# Nanobody substitutions against a BON domain-containing protein from Devosia pacifica

Target sequence, possibly a single domain of the BON domain-containing protein: MRGGQPEKCISSRERAMRDMVMSAVRSKIARDRLRCDQVIISGRPMLTKYRERILRGEFENISLRRSILIADAVGVQIDLQVAA

Starting nanobody (VHH), 125 residues: EVQLLESGGGLVQPGGSLRLSCAASGRTDSIYLMGWFRQAPGKGREFVATILWDFGDTYYGDSVKGRFTISRDNSKNTAYLQMNSLRAEDTAVYYCAASVKITVRFGNARGYDYWGQGTQVTVSS

Co-folded model of the target and the binder:
Amino acid sequence: MRGGQPEKCISSRERAMRDMVMSAVRSKIARDRLRCDQVIISGRPMLTKYRERILRGEFENISLRRSILIADAVGVQIDLQVAA
Amino acid sequence: EVQLLESGGGLVQPGGSLRLSCAASGRTDSIYLMGWFRQAPGKGREFVATILWDFGDTYYGDSVKGRFTISRDNSKNTAYLQMNSLRAEDTAVYYCAASVKITVRFGNARGYDYWGQGTQVTVSS
């Protein structure tokens, strides 16, 4: 039955979710003027060039998993929506 | 406190177009999301579209993707919904909604703090 799922649907959905999370992160950093030393990921301050890329909207090299870690670090709430 | 005023609803033939507007007033400097939901008789509210105010990213419900376009005018604190290729199933009351909290709940009504009174869109021969 499940001989394979369309590549684009799986990749596109994950990318959309990553973009939604990172868009919220970008706004949080900009609005609160968060400095790199205020954003701790896995025990380390965010790198300056990483912060700059986020503020430019450059998310290509950020996985969904990584985006969730960053969201937690900046204080962005992520709620799972499950359709009933 | 934010007040939202929708306009632009009406009666249109299938295949036609309408443009909705939502003007925000009050404490508008904290608006993060501005968008639309719709409710047809006997149904729950369905996500239509939203725009992120800070950087202009847009998100659409699956049923309207490719036919509807959301945009904004920063100087007027106003969002616009251009509705093209309208169908009978687009008939609904369209509610403008805004979030003043940063959230990833773009497609969930619970992510929105303020609501307009609604404007009727009727697609009928």

The site centres on a target helix that runs from hydrophobic M20 and V21, past small S23, A24 and S27, to A30 and R31, with basic R26 and K28 along the way. The binder meets it with all three variable loops, including Y32 in CDR1, D54, F55, D57 and Y59 in CDR2, and I102, V104 and F106 in CDR3. Numbering is sequential along each chain and follows no antibody scheme.

All structures and outcomes here are computed predictions, not measurements. Each variant is built on and compared with the working design, the best so far, which is initially the starting nanobody.

## L52F and Y59T

Under L52F and Y59T, the predicted interaction with the target is about the same, and neither is kept. At binder position 52, phenylalanine extends leucine's contact with target S23 to A24. Binder Y59 rests against target M20 and hydrogen-bonds to S23, whereas the shorter threonine only grazes M20. Other changes, including a new backbone hydrogen bond between binder V104 and target Q77, may offset that loss.

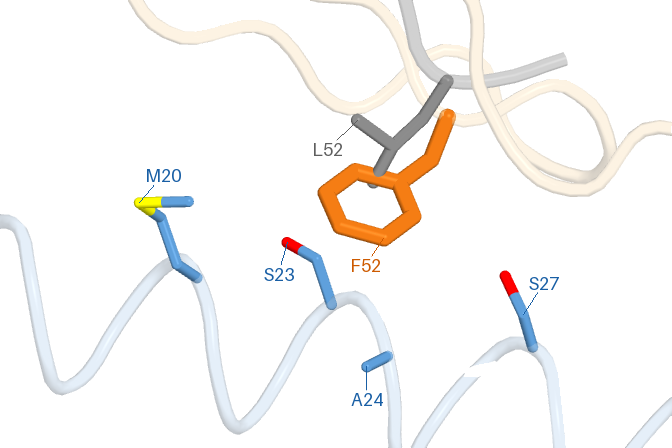
L52F, with the old side chain in gray, the new one in orange, and target M20, S23, A24 and S27 in blue. Throughout, dashed lines are the polar contacts of just the one model drawn; the text goes by what most predictions agree on, which may be fewer bonds.

## I31F and F55L

If I31F and F55L are made, the nanobody is predicted to bind far worse, so both are dropped. In the working design, the backbone of binder I31 hydrogen-bonds to target R31, and binder F55 lies against target R26 and A30. The variant cannot be placed reliably on the target. Added bulk at 31 or the missing ring at 55 could be responsible.

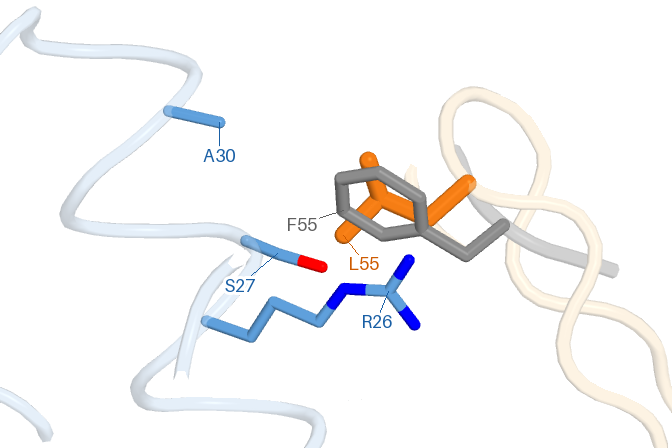
F55L beside target R26, S27 and A30.

## F55M and F106V

With F55M and F106V, the binder likely ranks far below the working design, which stays. Flexible methionine replaces the ring against target R26 and A30, and a small valine replaces the CDR3 ring against target M20. The modelled complex is too uncertain to show new contacts, and the two effects cannot be separated.

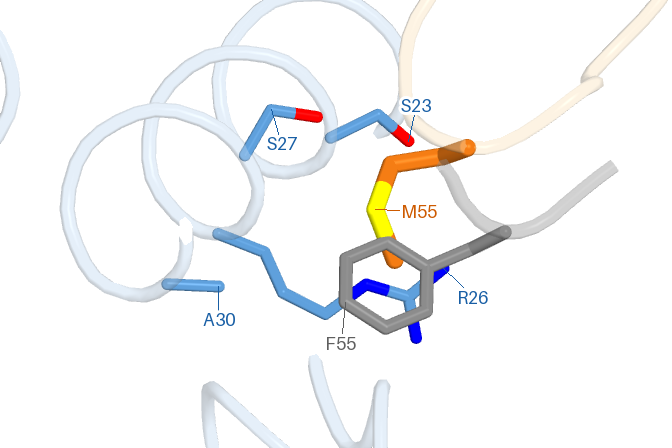
F55M beside target S23, R26, S27 and A30.

## L52I and F55G

Against the target, the variant with L52I and F55G performs far worse in prediction and is set aside. Isoleucine reshapes the side chain next to target S23, while glycine removes the one covering R26 and A30. No dependable binding geometry emerges. Lost packing and a looser CDR2 are plausible causes.

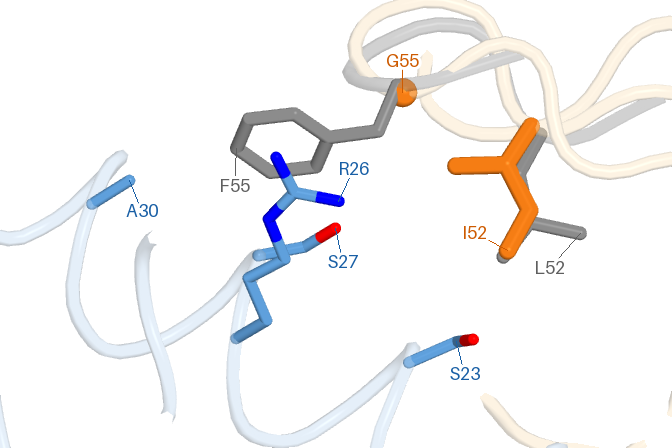
F55G and L52I beside target S23, R26, S27 and A30.

## L52Y and F55Y

In predicted binding, the variant with L52Y and F55Y is essentially unchanged, and it is not adopted. Binder Y55 keeps phenylalanine's contacts with target R26 and A30, suggesting that an aromatic ring suits this surface. Binder Y52 retains target S23 and adds A24 and a hydrogen bond to the M20 backbone. Among the offsetting changes, binder D54 loses its hydrogen bond to target S27.

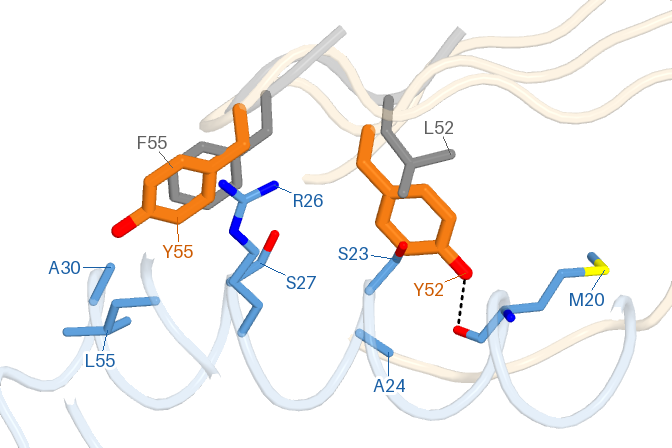
F55Y and L52Y beside target M20, S23, A24, R26, S27, A30 and L55.

## D54S

Where D54S is made, predicted affinity falls steeply, so aspartate stays. Binder D54 hydrogen-bonds to target S27 and forms a salt bridge with R31. Serine is shorter and uncharged, and the variant has no reliable placement. This single substitution suggests that the carboxylate anchors CDR2 to the helix.

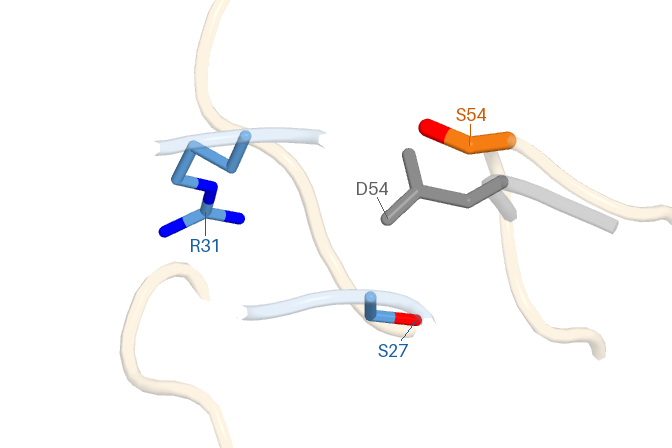
D54S beside target S27 and R31.

## K101E

Under K101E, the modelled interaction is largely unaffected, and lysine is retained. Neither side chain makes a lasting target contact from this CDR3 position, which probably explains why reversing the charge matters little.

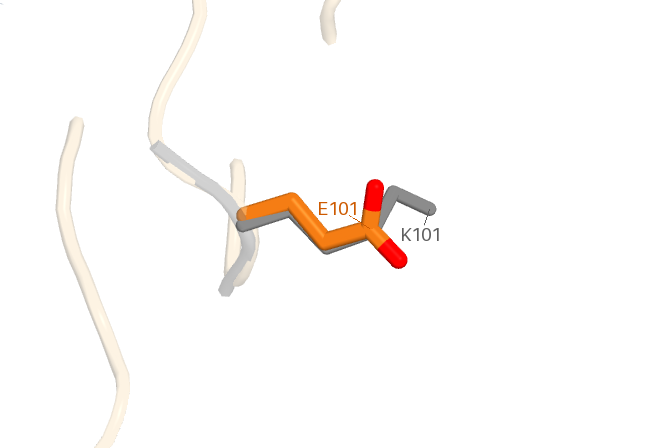
K101E, with no target residue close enough to draw.

## D57E and G107I

If D57E and G107I are made, the nanobody is expected to bind better, and both enter the working design. Binder E57 keeps aspartate's hydrogen bond to target S23 and, being one methylene longer, also forms a salt bridge with R26. Neither residue at binder position 107 contacts the target steadily here. Binder Y59 gains a hydrogen bond to the target D19 backbone, and binder F106 now meets target S23. The salt bridge is a plausible cause, but neither substitution is tested alone.

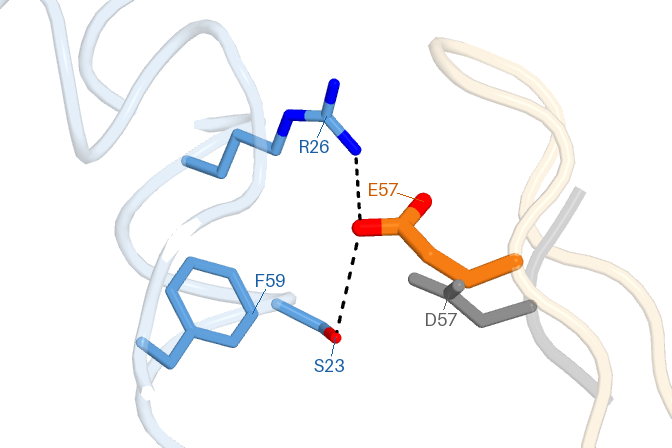
D57E beside target S23, R26 and F59.

## F106I

With F106I, the binder is predicted to rank above the working design, and the substitution is carried forward. Phenylalanine touches target M20 and S23, while isoleucine keeps only M20. Binder Y32 also gains a hydrogen bond to the target A24 backbone. The smaller hydrophobic side chain may let the loops settle more comfortably on the helix.

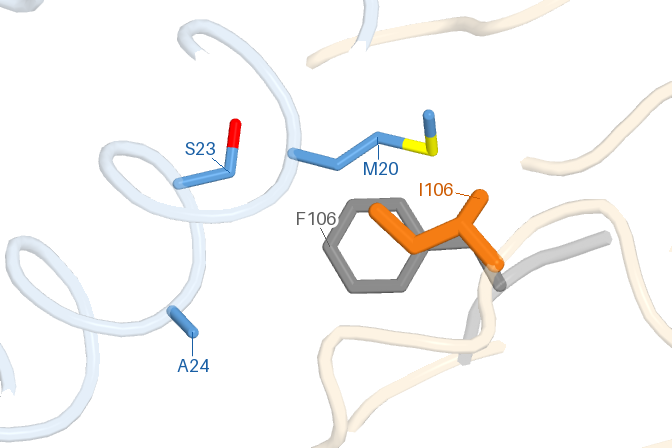
F106I beside target M20, S23 and A24.

## I106F and I107S

Against the target, the variant with I106F and I107S is computed to perform far worse, so both isoleucines stay. In the working design, both now lie against target M20. Phenylalanine keeps that contact, but the small, polar serine does not. Restoring F106 undoes the preceding gain, and losing hydrophobic cover at 107 probably adds to the cost.

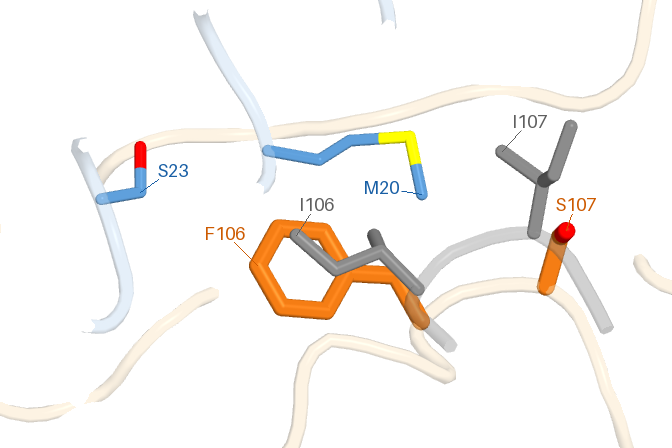
I106F and I107S beside target M20 and S23.

## E57Y

Predicted binding of the E57Y variant is severely impaired, and glutamate stays. Binder E57 hydrogen-bonds to target S23 and pairs with the charge of R26. Tyrosine is bulky and cannot form that salt bridge, which may explain why no trustworthy model of the complex results.

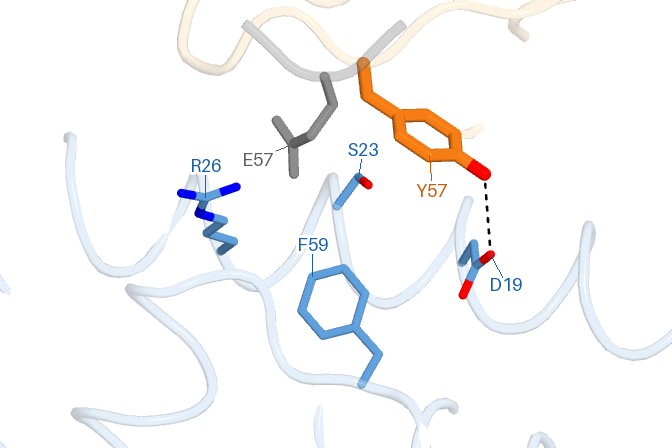
E57Y beside target D19, S23, R26 and F59.

## I31E and R110T

Where I31E and R110T are made, expected affinity is roughly preserved, and neither is kept. Binder position 31 bonds to target R31 through its backbone, which glutamate supplies just as isoleucine does. In CDR3, threonine gives up only arginine's glancing contact with target Q81.

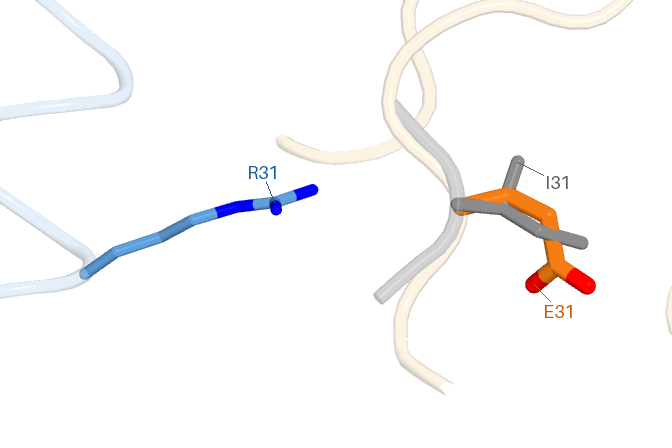
Binder I31E beside target R31.

## R110K

Under R110K, the computed interaction is about the same, and the working design stands. Both side chains are positive and only brush target Q81, so the exchange appears to alter little at the interface.

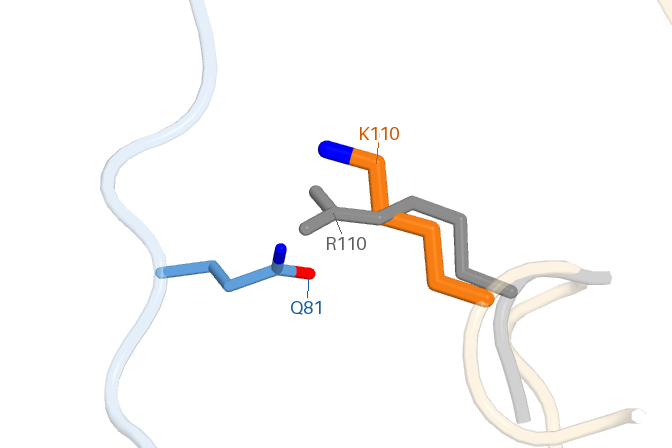
R110K beside target Q81.

## Y59L and T103V

If Y59L and T103V are made, the nanobody is predicted to bind far worse, and both are dropped. Binder Y59 rests on target M20 and hydrogen-bonds to S23 and the D19 backbone. Leucine loses both bonds and scarcely reaches M20. Binder position 103 only skims target A24 with either residue, while binder Y32 loses its bond to A24 and binder V104 leaves target I78.

Losing tyrosine is a plausible cause, though it is not isolated. The earlier Y59T is tolerated alongside L52F, in a design without the D19 bond, so context seems to matter.

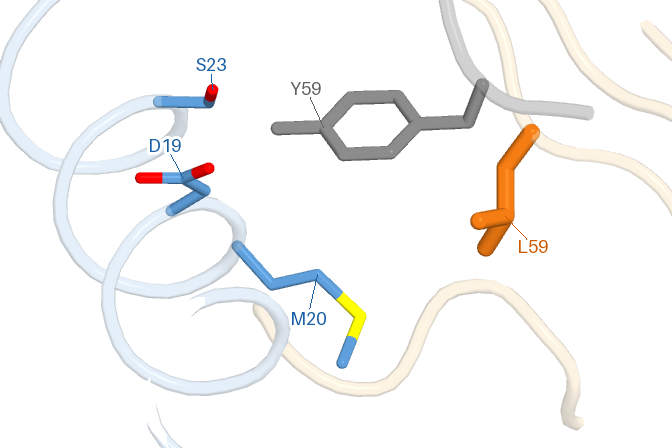
Y59L beside target D19, M20 and S23.

## Y32M and D54N

With Y32M and D54N, the binder likely ranks far below the working design, which is retained. Methionine lacks the ring and hydroxyl of binder Y32, which meets target S27 and R31 and bonds to the A24 backbone. Asparagine resembles D54 in shape but has no charge to pair with target R31. The variant's placement is uncertain. The result agrees with D54S and leaves the effect of Y32M unknown.

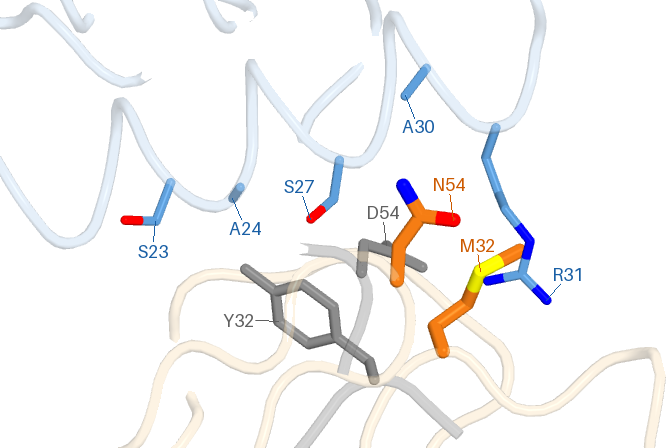
Y32M and D54N beside target S23, A24, S27, A30 and R31.

## D54G and V104L

Against the target, the variant with D54G and V104L performs far worse in prediction and is discarded. Glycine removes the carboxylate serving target S27 and R31, and leucine enlarges a side chain fitted against target V21 and I78. No reliable contacts can be read. Losing D54 could account for the drop, so this says little about leucine at 104.

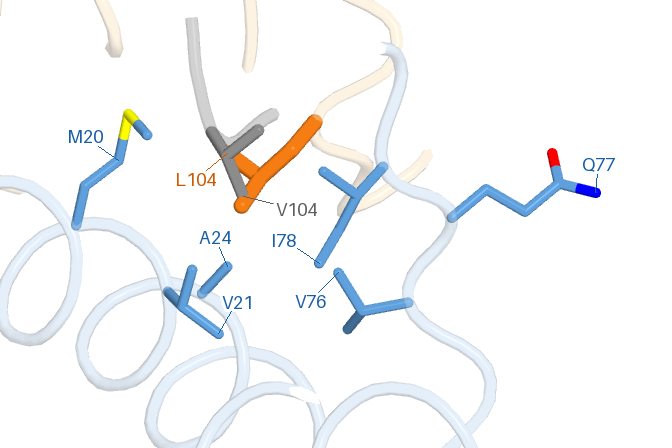
V104L beside target M20, V21, A24, V76, Q77 and I78.

## A109E

In modelled binding, the A109E variant is about unchanged, and alanine stays. Neither residue engages the target steadily from this CDR3 position, so the added charge seems to find no partner there.

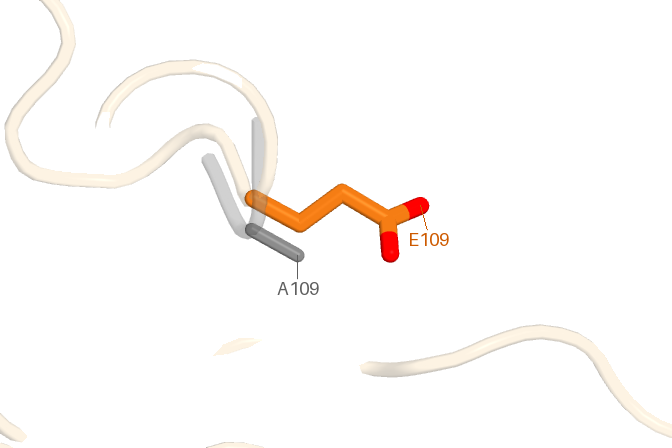
A109E, with no target residue close enough to draw.

## D54Y and Y59L

Where D54Y and Y59L are made, predicted affinity drops sharply, and neither is kept. Binder Y54 lies against target A30 and R31 but loses aspartate's salt bridge and its hydrogen bond to S27. Binder L59 holds none of tyrosine's contacts with target D19, M20 and S23. CDR1 also loses hydrogen bonds to target R31 and A24. The new contacts apparently cannot replace this polar network.

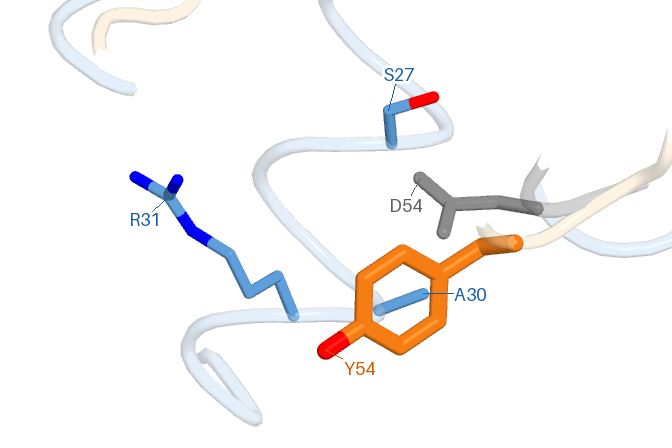
D54Y beside target S27, A30 and R31.

## L33A and R110K

Under L33A and R110K, the predicted interaction is favoured, and both are carried forward. Binder position 33 in CDR1 has no steady target contact before or after, K110 gives up a marginal contact with target Q81, and binder Y32 loses contact with target R31. These changes do not explain the gain. Since R110K alone is neutral, the benefit probably comes from L33A or the combination.

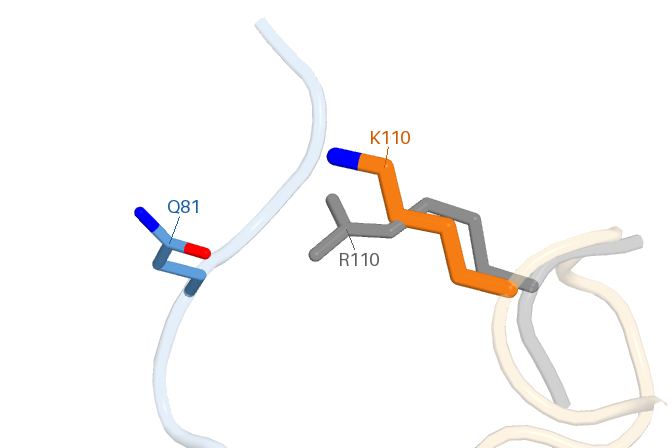
R110K beside target Q81.

## The resulting design

The best design carries L33A, D57E, F106I, G107I and R110K. It is predicted to bind far better than the starting nanobody, and its interface is modelled with confidence.

Final sequence: EVQLLESGGGLVQPGGSLRLSCAASGRTDSIYAMGWFRQAPGKGREFVATILWDFGETYYGDSVKGRFTISRDNSKNTAYLQMNSLRAEDTAVYYCAASVKITVRIINAKGYDYWGQGTQVTVSS

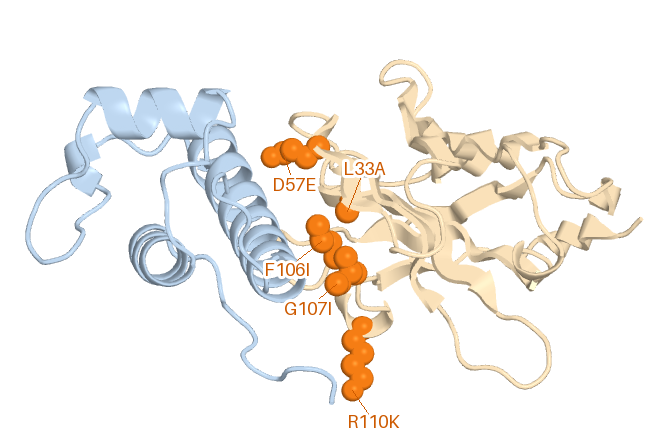
The whole final complex, with the target in pale blue, the binder in pale orange and the side chains that differ from the start as orange spheres.

## What this target wants from a binder

The predictions favour two acidic CDR2 side chains facing the helix: binder D54 for target S27 and R31, and binder E57 for target S23 and R26. Between them, they favour phenylalanine or tyrosine at binder position 55, over target R26 and A30, although that evidence comes from paired substitutions. Binder Y32 and Y59 combine packing with hydrogen bonds to the helix backbone, but neither is tested alone.

In CDR3, the predictions favour aliphatic side chains around target M20, with isoleucine preferred to phenylalanine at 106 and another isoleucine at 107. The final model also sets binder I102 along target A24, S27, K28 and R31, binder V104 against target V21 and I78, and binder R105 in a salt bridge with target D79. The best residues for these positions remain open.

The substitutions to avoid, on these predictions, are those that remove the charge at binder 54 or 57 or the ring at 55. Leucine at 59 and serine at 107 also warrant caution. The charge changes tried at binder 31, 101, 109 and 110 make little predicted difference, while alanine at 33 may help without touching the target.